Shaping an antibody to a FeoA-like domain

Exposed hydrocarbon and positive charge sit side by side at this site. A binder has to cover leucine, valine and methionine without stranding the neighbouring arginines away from water, and it also meets stretches of bare backbone. The target was a ferrous iron transporter FeoA-like domain-containing protein from the FCB group, and the binder was an antibody Fv. All structures and binding effects here were computed, and none was measured.

Target sequence: MERVNLTMMKSGDRGTVTEINGGQRVKARLGALGIRPGAKITKKSSQLLRGPVTIGMGNTQAAIGFGMAKKIIVDLEQ

Starting antibody: VH: EVQLVESGGGLIQPGGSLRLSCAASGFTFSKRDMSWVRQAPGKGLEWVSVILRSGDIGYADSVKGRFTISRDNSKNTLYLQMSSLRAEDTAVYYCARLDGSYFEYWGQGTMVTVSS VL: DIQMTQSPFTLSASVGDRVTITCRASQSTLFDLNWYQQKPGKAPKLLIYADDDLASGVPSRFSGSESGTDFTLTISSLQPEDFATYYCQQLVFSAYTFGQGTKVEIK

In silico complex, binder last:
């Protein structure tokens, strides 16, 4: 397993969130969407020029700003 | 201390060309994304162009094909080559350092006036 | 052309008032909405980034929040030095887009 941040994932990559390097408000907002340590996610897309990163969690999706995506740590599947 | 100092502004006729420079200090220039943002007198902020540390470049639609952003990492300098200038290009031009999606540090700006 | 709509365009308030400025973003993106303060004749200054994080040195009376595509900048108790124009900004679709600005005038 390789630990990376969301911005290092390629489209179609799957992984498990292991760490969120942010304050309690950040963790609460992400957690309300199901983004928390142990969550299984799929990288859907990213926008050019360091635009948002879109991930999927089951039937839902979230677009996350590049800066915060760097703070979300994932164990890659493979 | 991060410092960004723009220069090269002035009065130019429509259709003319002008090159802006931004001298950077207080950080490792080659590892940072850089941008130009402008503000017409009495108006809001308008993004002009970005150059990432990777060399990837983006332009606002309003300047695409007329402006060229570049950088010289050996001189810690950001450039904006402007050509085919129009009256609507009249603005203060700010050099800015990006951190991800936001403009973390700004220079003082240099004024460009395009007038007959 | 991507547009972000700020409201109000101008507001007048007294020292001590709670002030609220709204920015409607073109896309609902988490932690991607930034706020800048600009005083007359000066360069803009980063105030809030990633929706609700205060930039270094910014007083705690400033806060950011979001609901869907509506983002809010709040000044809990307006001070005389808060007289300025405020801009929201987002990076989507390979463009850095600013709102039109909100000028805060002290009564």

Numbering runs sequentially along each chain, without an antibody scheme. Initially, the light chain covered the target helix bearing Val26, Arg29 and Leu30 and the strand around Ala63, while the heavy chain met target Leu49 and Arg50. Each variant was compared with the baseline, meaning the best design up to that point.

The first variant combined heavy-chain D56V with light-chain D51Y, V92S and F93H. Asp56 had grazed target Leu49, Asp51 had formed a salt bridge with target Arg29, and Val92 had brushed target Gln47 and Pro52. Phe93 had rested on Gln47 and hydrogen-bonded to it through its backbone. The set was predicted to weaken binding greatly. No reliable pose emerged, and the blame could not be divided among the substitutions.

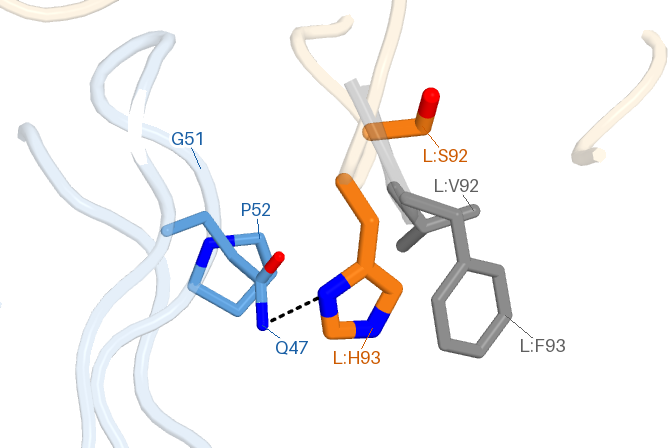
Light-chain F93H and V92S near target Gln47, Gly51 and Pro52, with old side chains gray, new ones orange and target residues blue. Each close-up shows one of several predicted models, with close polar atoms joined by dashes; only those that persist from model to model count as bonds in the text.

Light-chain F31L replaced a CDR-L1 ring that had packed against target Val26, Arg29, Leu30 and Met68. This alone was predicted to weaken binding severely, leaving the placement uncertain. Leucine is also hydrophobic, so the patch probably needed the breadth and flat shape of the ring.

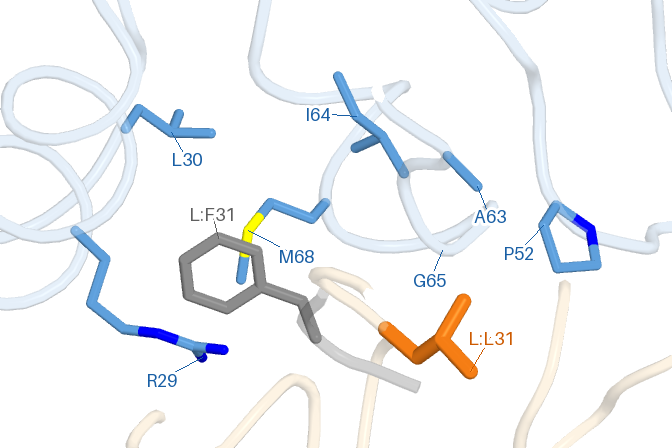
Light-chain F31L with target Arg29, Leu30, Met68 and nearby residues.

Heavy-chain D56W changed a CDR-H2 residue that had only skimmed target Leu49. Predicted binding weakened sharply, and the model could not settle on a complex. So faint a contact did not explain the loss, though the bulky indole or the missing charge may have disturbed the loop.

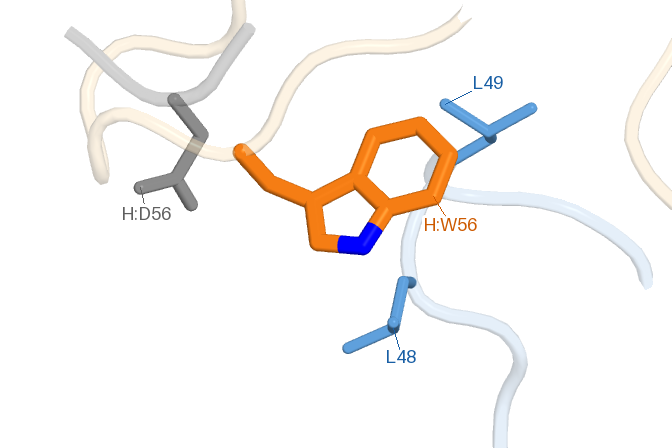
Heavy-chain D56W beside target Leu48 and Leu49.

Heavy-chain I57G came with light-chain F31I and D51S. Ile57 had lain at the edge of target Leu49, Phe31 had covered the hydrophobic patch, and Asp51 had paired with target Arg29. A large weakening of binding was predicted, with no trustworthy structure. Losing the ring may have sufficed, although a salt-bridging acid went too.

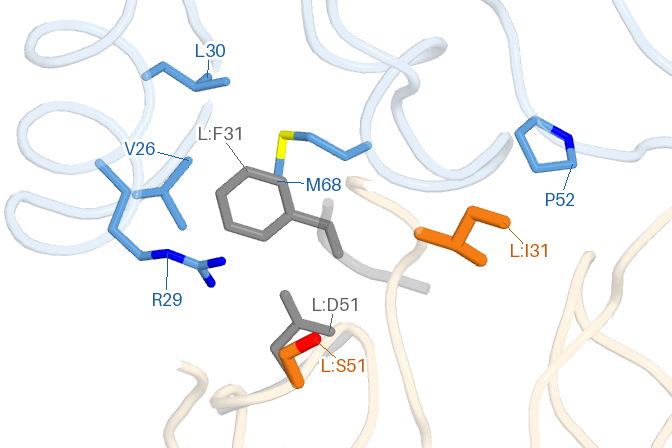
Light-chain F31I and D51S, laid onto the earlier pose, near target Val26, Arg29, Leu30, Pro52 and Met68.

Light-chain L30G, D32Q and L91D were tried together. Leu30 had packed against target Leu33 and Ile64 and made backbone-to-backbone hydrogen bonds with Ala63 and Gly65. Asp32 had touched target Gly65, and Leu91 target Gly51. The trio was predicted to weaken binding heavily, and its docking was unresolved. Plausibly, glycine loosened the paired backbone while two hydrophobic contacts disappeared.

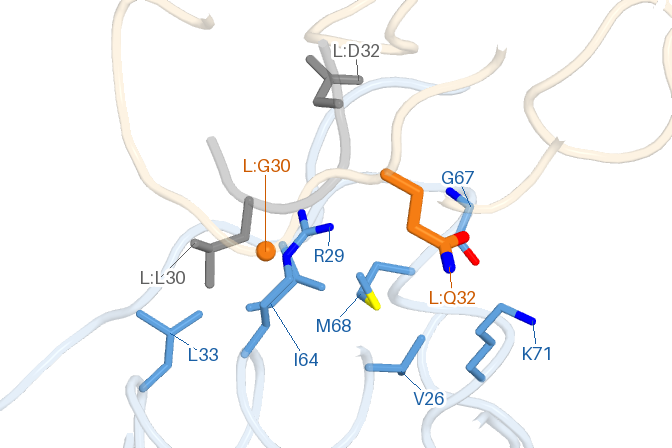
Light-chain L30G and D32Q with target Leu33, Ile64, Gly67 and surrounding residues.

Another variant carried heavy-chain L52V, R53D, D56E and F103M. Leu52 had leaned on target Leu49 and Arg50, with Arg53 close to that same arginine. Asp56 had grazed Leu49, and Phe103 had no persistent contact. This combination was predicted to strengthen binding and became the baseline. In a shifted pose, Asp53 formed a salt bridge with target Arg50 and Val52 still packed against it. Glu56 stayed peripheral and Met103 made no lasting contact, while heavy-chain Asp99 reached target Lys71. Turning repulsion into attraction was the likeliest benefit, but R53D was never tested alone.

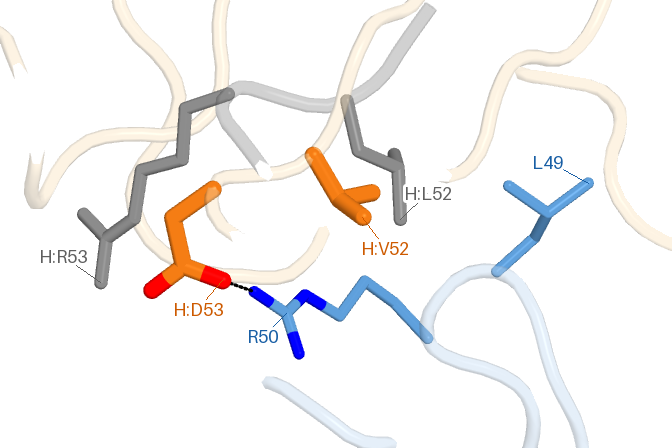
Heavy-chain L52V and R53D beside target Leu49 and Arg50.

Light-chain D51F removed a CDR-L2 acid that now touched target Val26 as well as pairing with Arg29. The substitution was predicted to weaken binding. The new ring found target Met68, but the salt bridge vanished and light-chain Phe31 lost contact with target Leu30. Hydrophobic contact apparently could not replace charge pairing here.

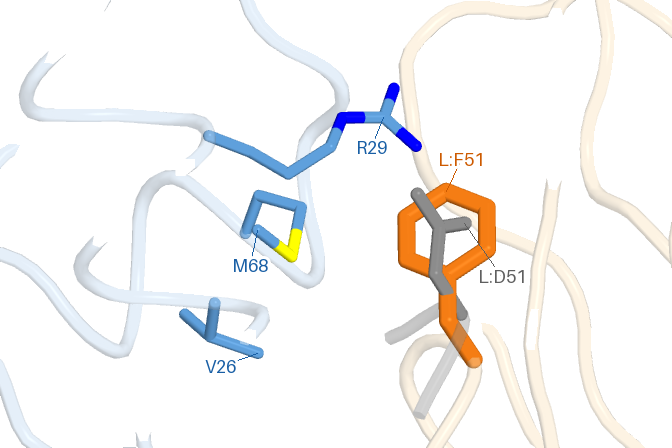
Light-chain D51F with target Val26, Arg29 and Met68.

Light-chain S94I enlarged a CDR-L3 serine that had rested against target Leu49. Weaker binding was predicted. Isoleucine touched the same leucine, while heavy-chain Asp99 lost target Lys71 and light-chain Asp52 came off target Arg25. The branched side chain may have nudged the interface, though the local contacts gave no clear cause.

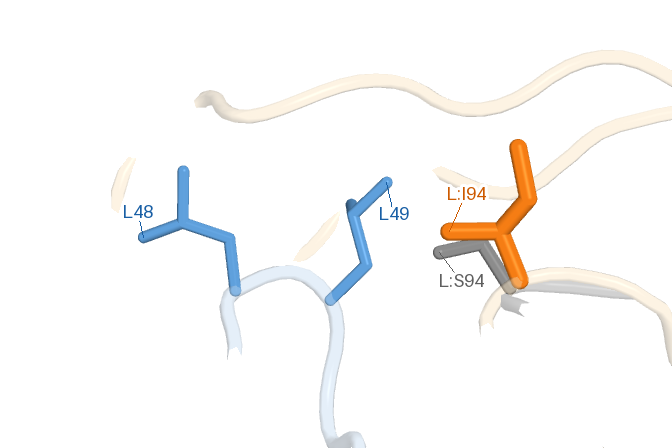
Light-chain S94I beside target Leu48 and Leu49.

Light-chain D32N neutralized an aspartate that had packed on target Gly65 and Gly67 and hydrogen-bonded to the backbone of Phe66 and Gly67. It was predicted to strengthen binding and was carried forward. Asn32 kept only the Gly65 contact, and heavy-chain Asp99 lost its salt bridges to target Lys70 and Lys71. However, the pose shifted, bringing heavy-chain Val50 and Val52 onto target Leu49, and light-chain Leu30 onto target Leu33. A neutral amide was perhaps cheaper to bury than a carboxylate.

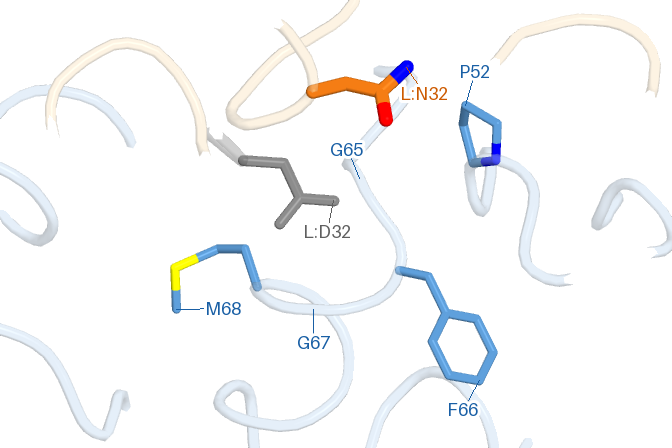
Light-chain D32N near target Pro52, Gly65, Phe66, Gly67 and Met68.

Light-chain S28A, F31M, F93V and S94N followed. Ser28 had brushed target Ala63, Phe31 had covered its patch, Phe93 had held target Gln47, and Ser94 had skirted target residues 47 to 49. Together they were predicted to weaken binding markedly. Met31 reached the same residues as the ring, and Asn94 gained a hydrogen bond to the backbone of target Leu48. Val93 kept its backbone bond but lost the packing. Touching the same residues probably did not mean fitting them equally well.

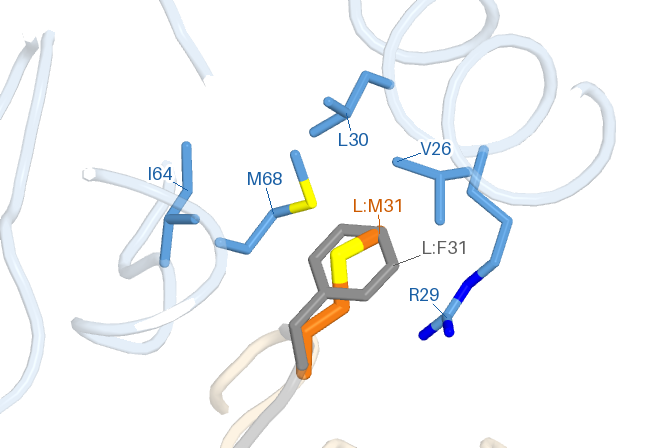
Light-chain F31M among target Val26, Arg29, Leu30, Ile64 and Met68.

Heavy-chain G100S was combined with light-chain D51F and S94G. Gly100 had just reached target Arg50, Asp51 had packed and paired with target Arg29, and Ser94 had lightly met the Leu49 loop. The prediction was for much weaker binding. Ser100 and Gly94 made only glancing contacts, and Phe51 no stable ones. Light-chain Asp52 also lost its bridge to Arg29, suggesting that the acidic cluster worked as a unit.

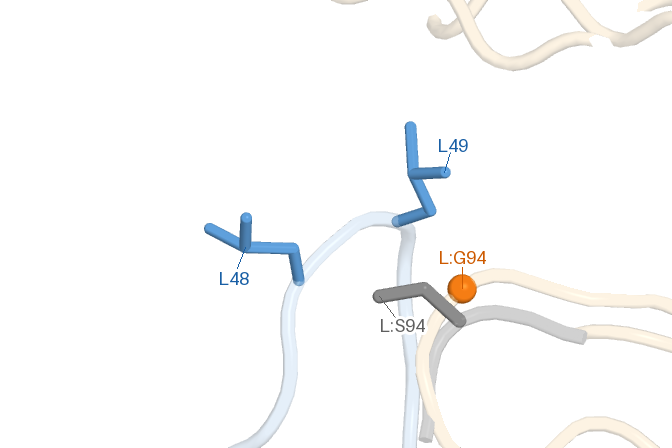
Light-chain S94G beside target Leu48 and Leu49.

Heavy-chain V52L and light-chain N32D restored starting residues, alongside light-chain D51N and S94G. Val52 had packed on target Leu49 and Arg50, Asn32 on target Gly65, and Asp51 had paired with target Arg29, while Ser94 was marginal. These were predicted to weaken binding substantially. Leu52 kept the packing and Asp32 regained backbone hydrogen bonds, but Asn51 merely grazed target Val26. Light-chain Asp52 lost its bridge to target Arg25. The missing charge at 51 and the restored charge at 32 could both have contributed.

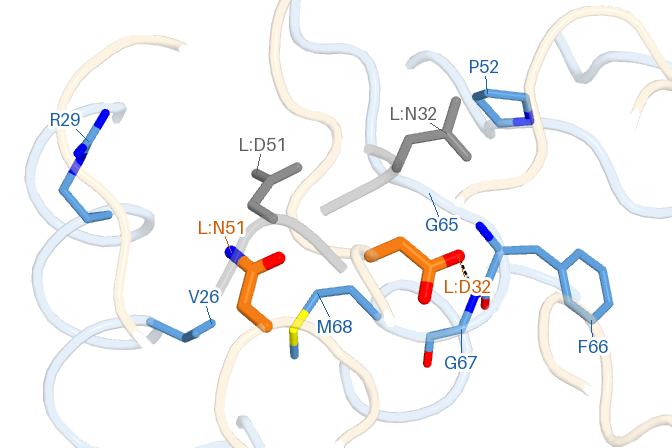
Light-chain N32D and D51N with target Val26, Arg29 and the Gly65 to Met68 segment.

Heavy-chain I57T accompanied light-chain F31L, N32D and F93T. Ile57 had skimmed target Leu49, Phe31 had spanned the patch, Asn32 had touched target Gly65, and Phe93 had gripped target Gln47. Binding was predicted to weaken steeply. Leu31 left the patch for target Pro52, and Thr93 lost the backbone bond. Asp32 bonded to the backbone of target Gly67 and Met68, which apparently could not offset losing both rings.

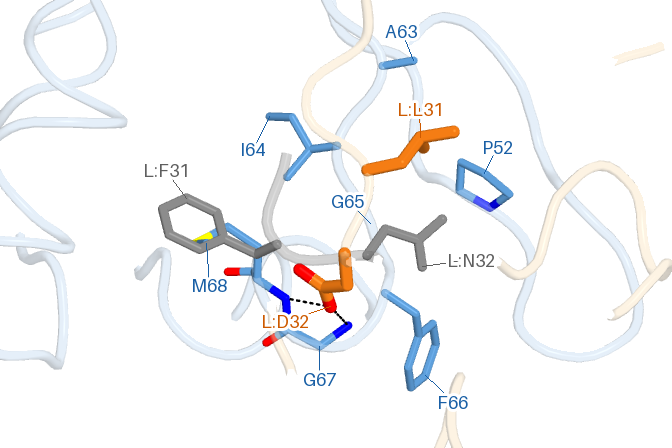
Light-chain F31L and N32D, with the old binder laid onto the new pose, near target Pro52 and Ala63 to Met68.

Heavy-chain I57T, G100S and S101V were then grouped. Ile57 and Gly100 had only brushed target Leu49 and Arg50 respectively, and Ser101 had no regular partner. The group was predicted to strengthen binding and became the baseline. Val101 packed against target Arg50 and Phe66, while Thr57 and Ser100 remained marginal. Light-chain Ser94 gained a hydrogen bond to the backbone of target Leu48, although heavy-chain Val50 and Val52 left target Leu49. Valine's new packing was a plausible cause, but was not isolated.

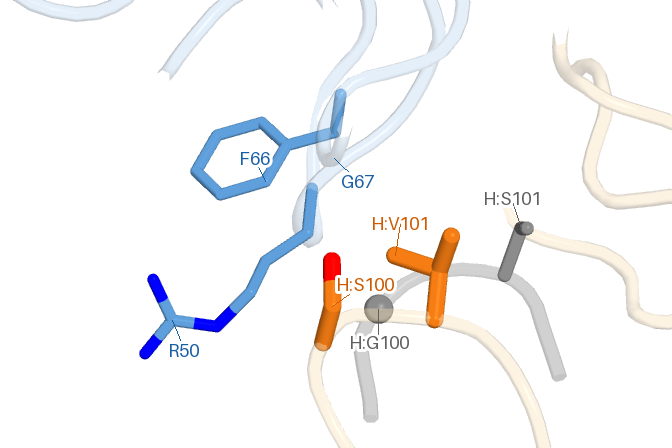
Heavy-chain S101V and G100S near target Arg50, Phe66 and Gly67.

Light-chain V92F enlarged a residue that had lightly touched target Gln47 and Pro52. It was predicted to weaken binding drastically. The ring found no lasting partner and the pose moved, separating heavy-chain Val101 from target Arg50 and light-chain Thr29 from target Pro52 and Ala63. The extra bulk probably crowded the binder's loops.

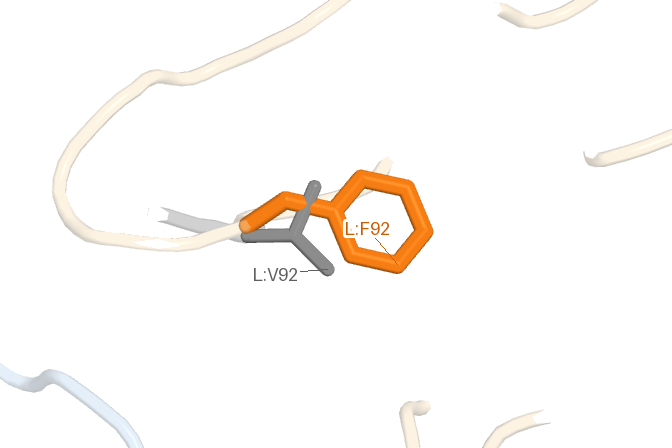
Light-chain V92F, with the old binder laid onto the new pose and no target residue near enough to draw.

The best design overall carried heavy-chain L52V, R53D, D56E, I57T, G100S, S101V and F103M with light-chain D32N. Its interface was modelled with confidence, and it was predicted to bind far more strongly than the start.

Final antibody: VH: EVQLVESGGGLIQPGGSLRLSCAASGFTFSKRDMSWVRQAPGKGLEWVSVIVDSGETGYADSVKGRFTISRDNSKNTLYLQMSSLRAEDTAVYYCARLDSVYMEYWGQGTMVTVSS VL: DIQMTQSPFTLSASVGDRVTITCRASQSTLFNLNWYQQKPGKAPKLLIYADDDLASGVPSRFSGSESGTDFTLTISSLQPEDFATYYCQQLVFSAYTFGQGTKVEIK

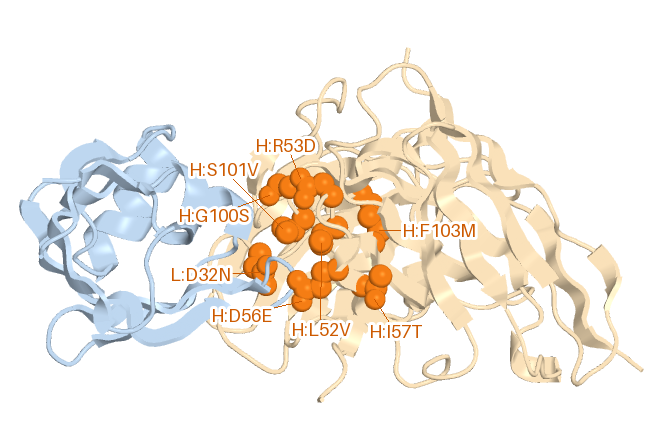
The whole final complex, with the target pale blue, the binder pale orange and side chains that differ from the start as orange spheres.

For this target, the predictions favored acids facing the arginines: heavy-chain Asp33 and Asp53 at target Arg50, and light-chain Asp51, Asp52 and Glu66 at target Arg29, with Asp52 also reaching Arg25. They favored phenylalanine at light-chain 31 over the hydrophobic patch, flanked by backbone-paired Leu30 and neutral Asn32. Less directly, they supported light-chain Phe93 on target Gln47, and a compact hydrophobe at heavy-chain 101 against target Arg50 and Phe66. They disfavored a positive charge beside Arg50, losing the ring at light-chain 31 or the acid at light-chain 51, and adding hydrophobic bulk at heavy-chain 56 or light-chain 92 and 94, even where the existing contacts looked slight.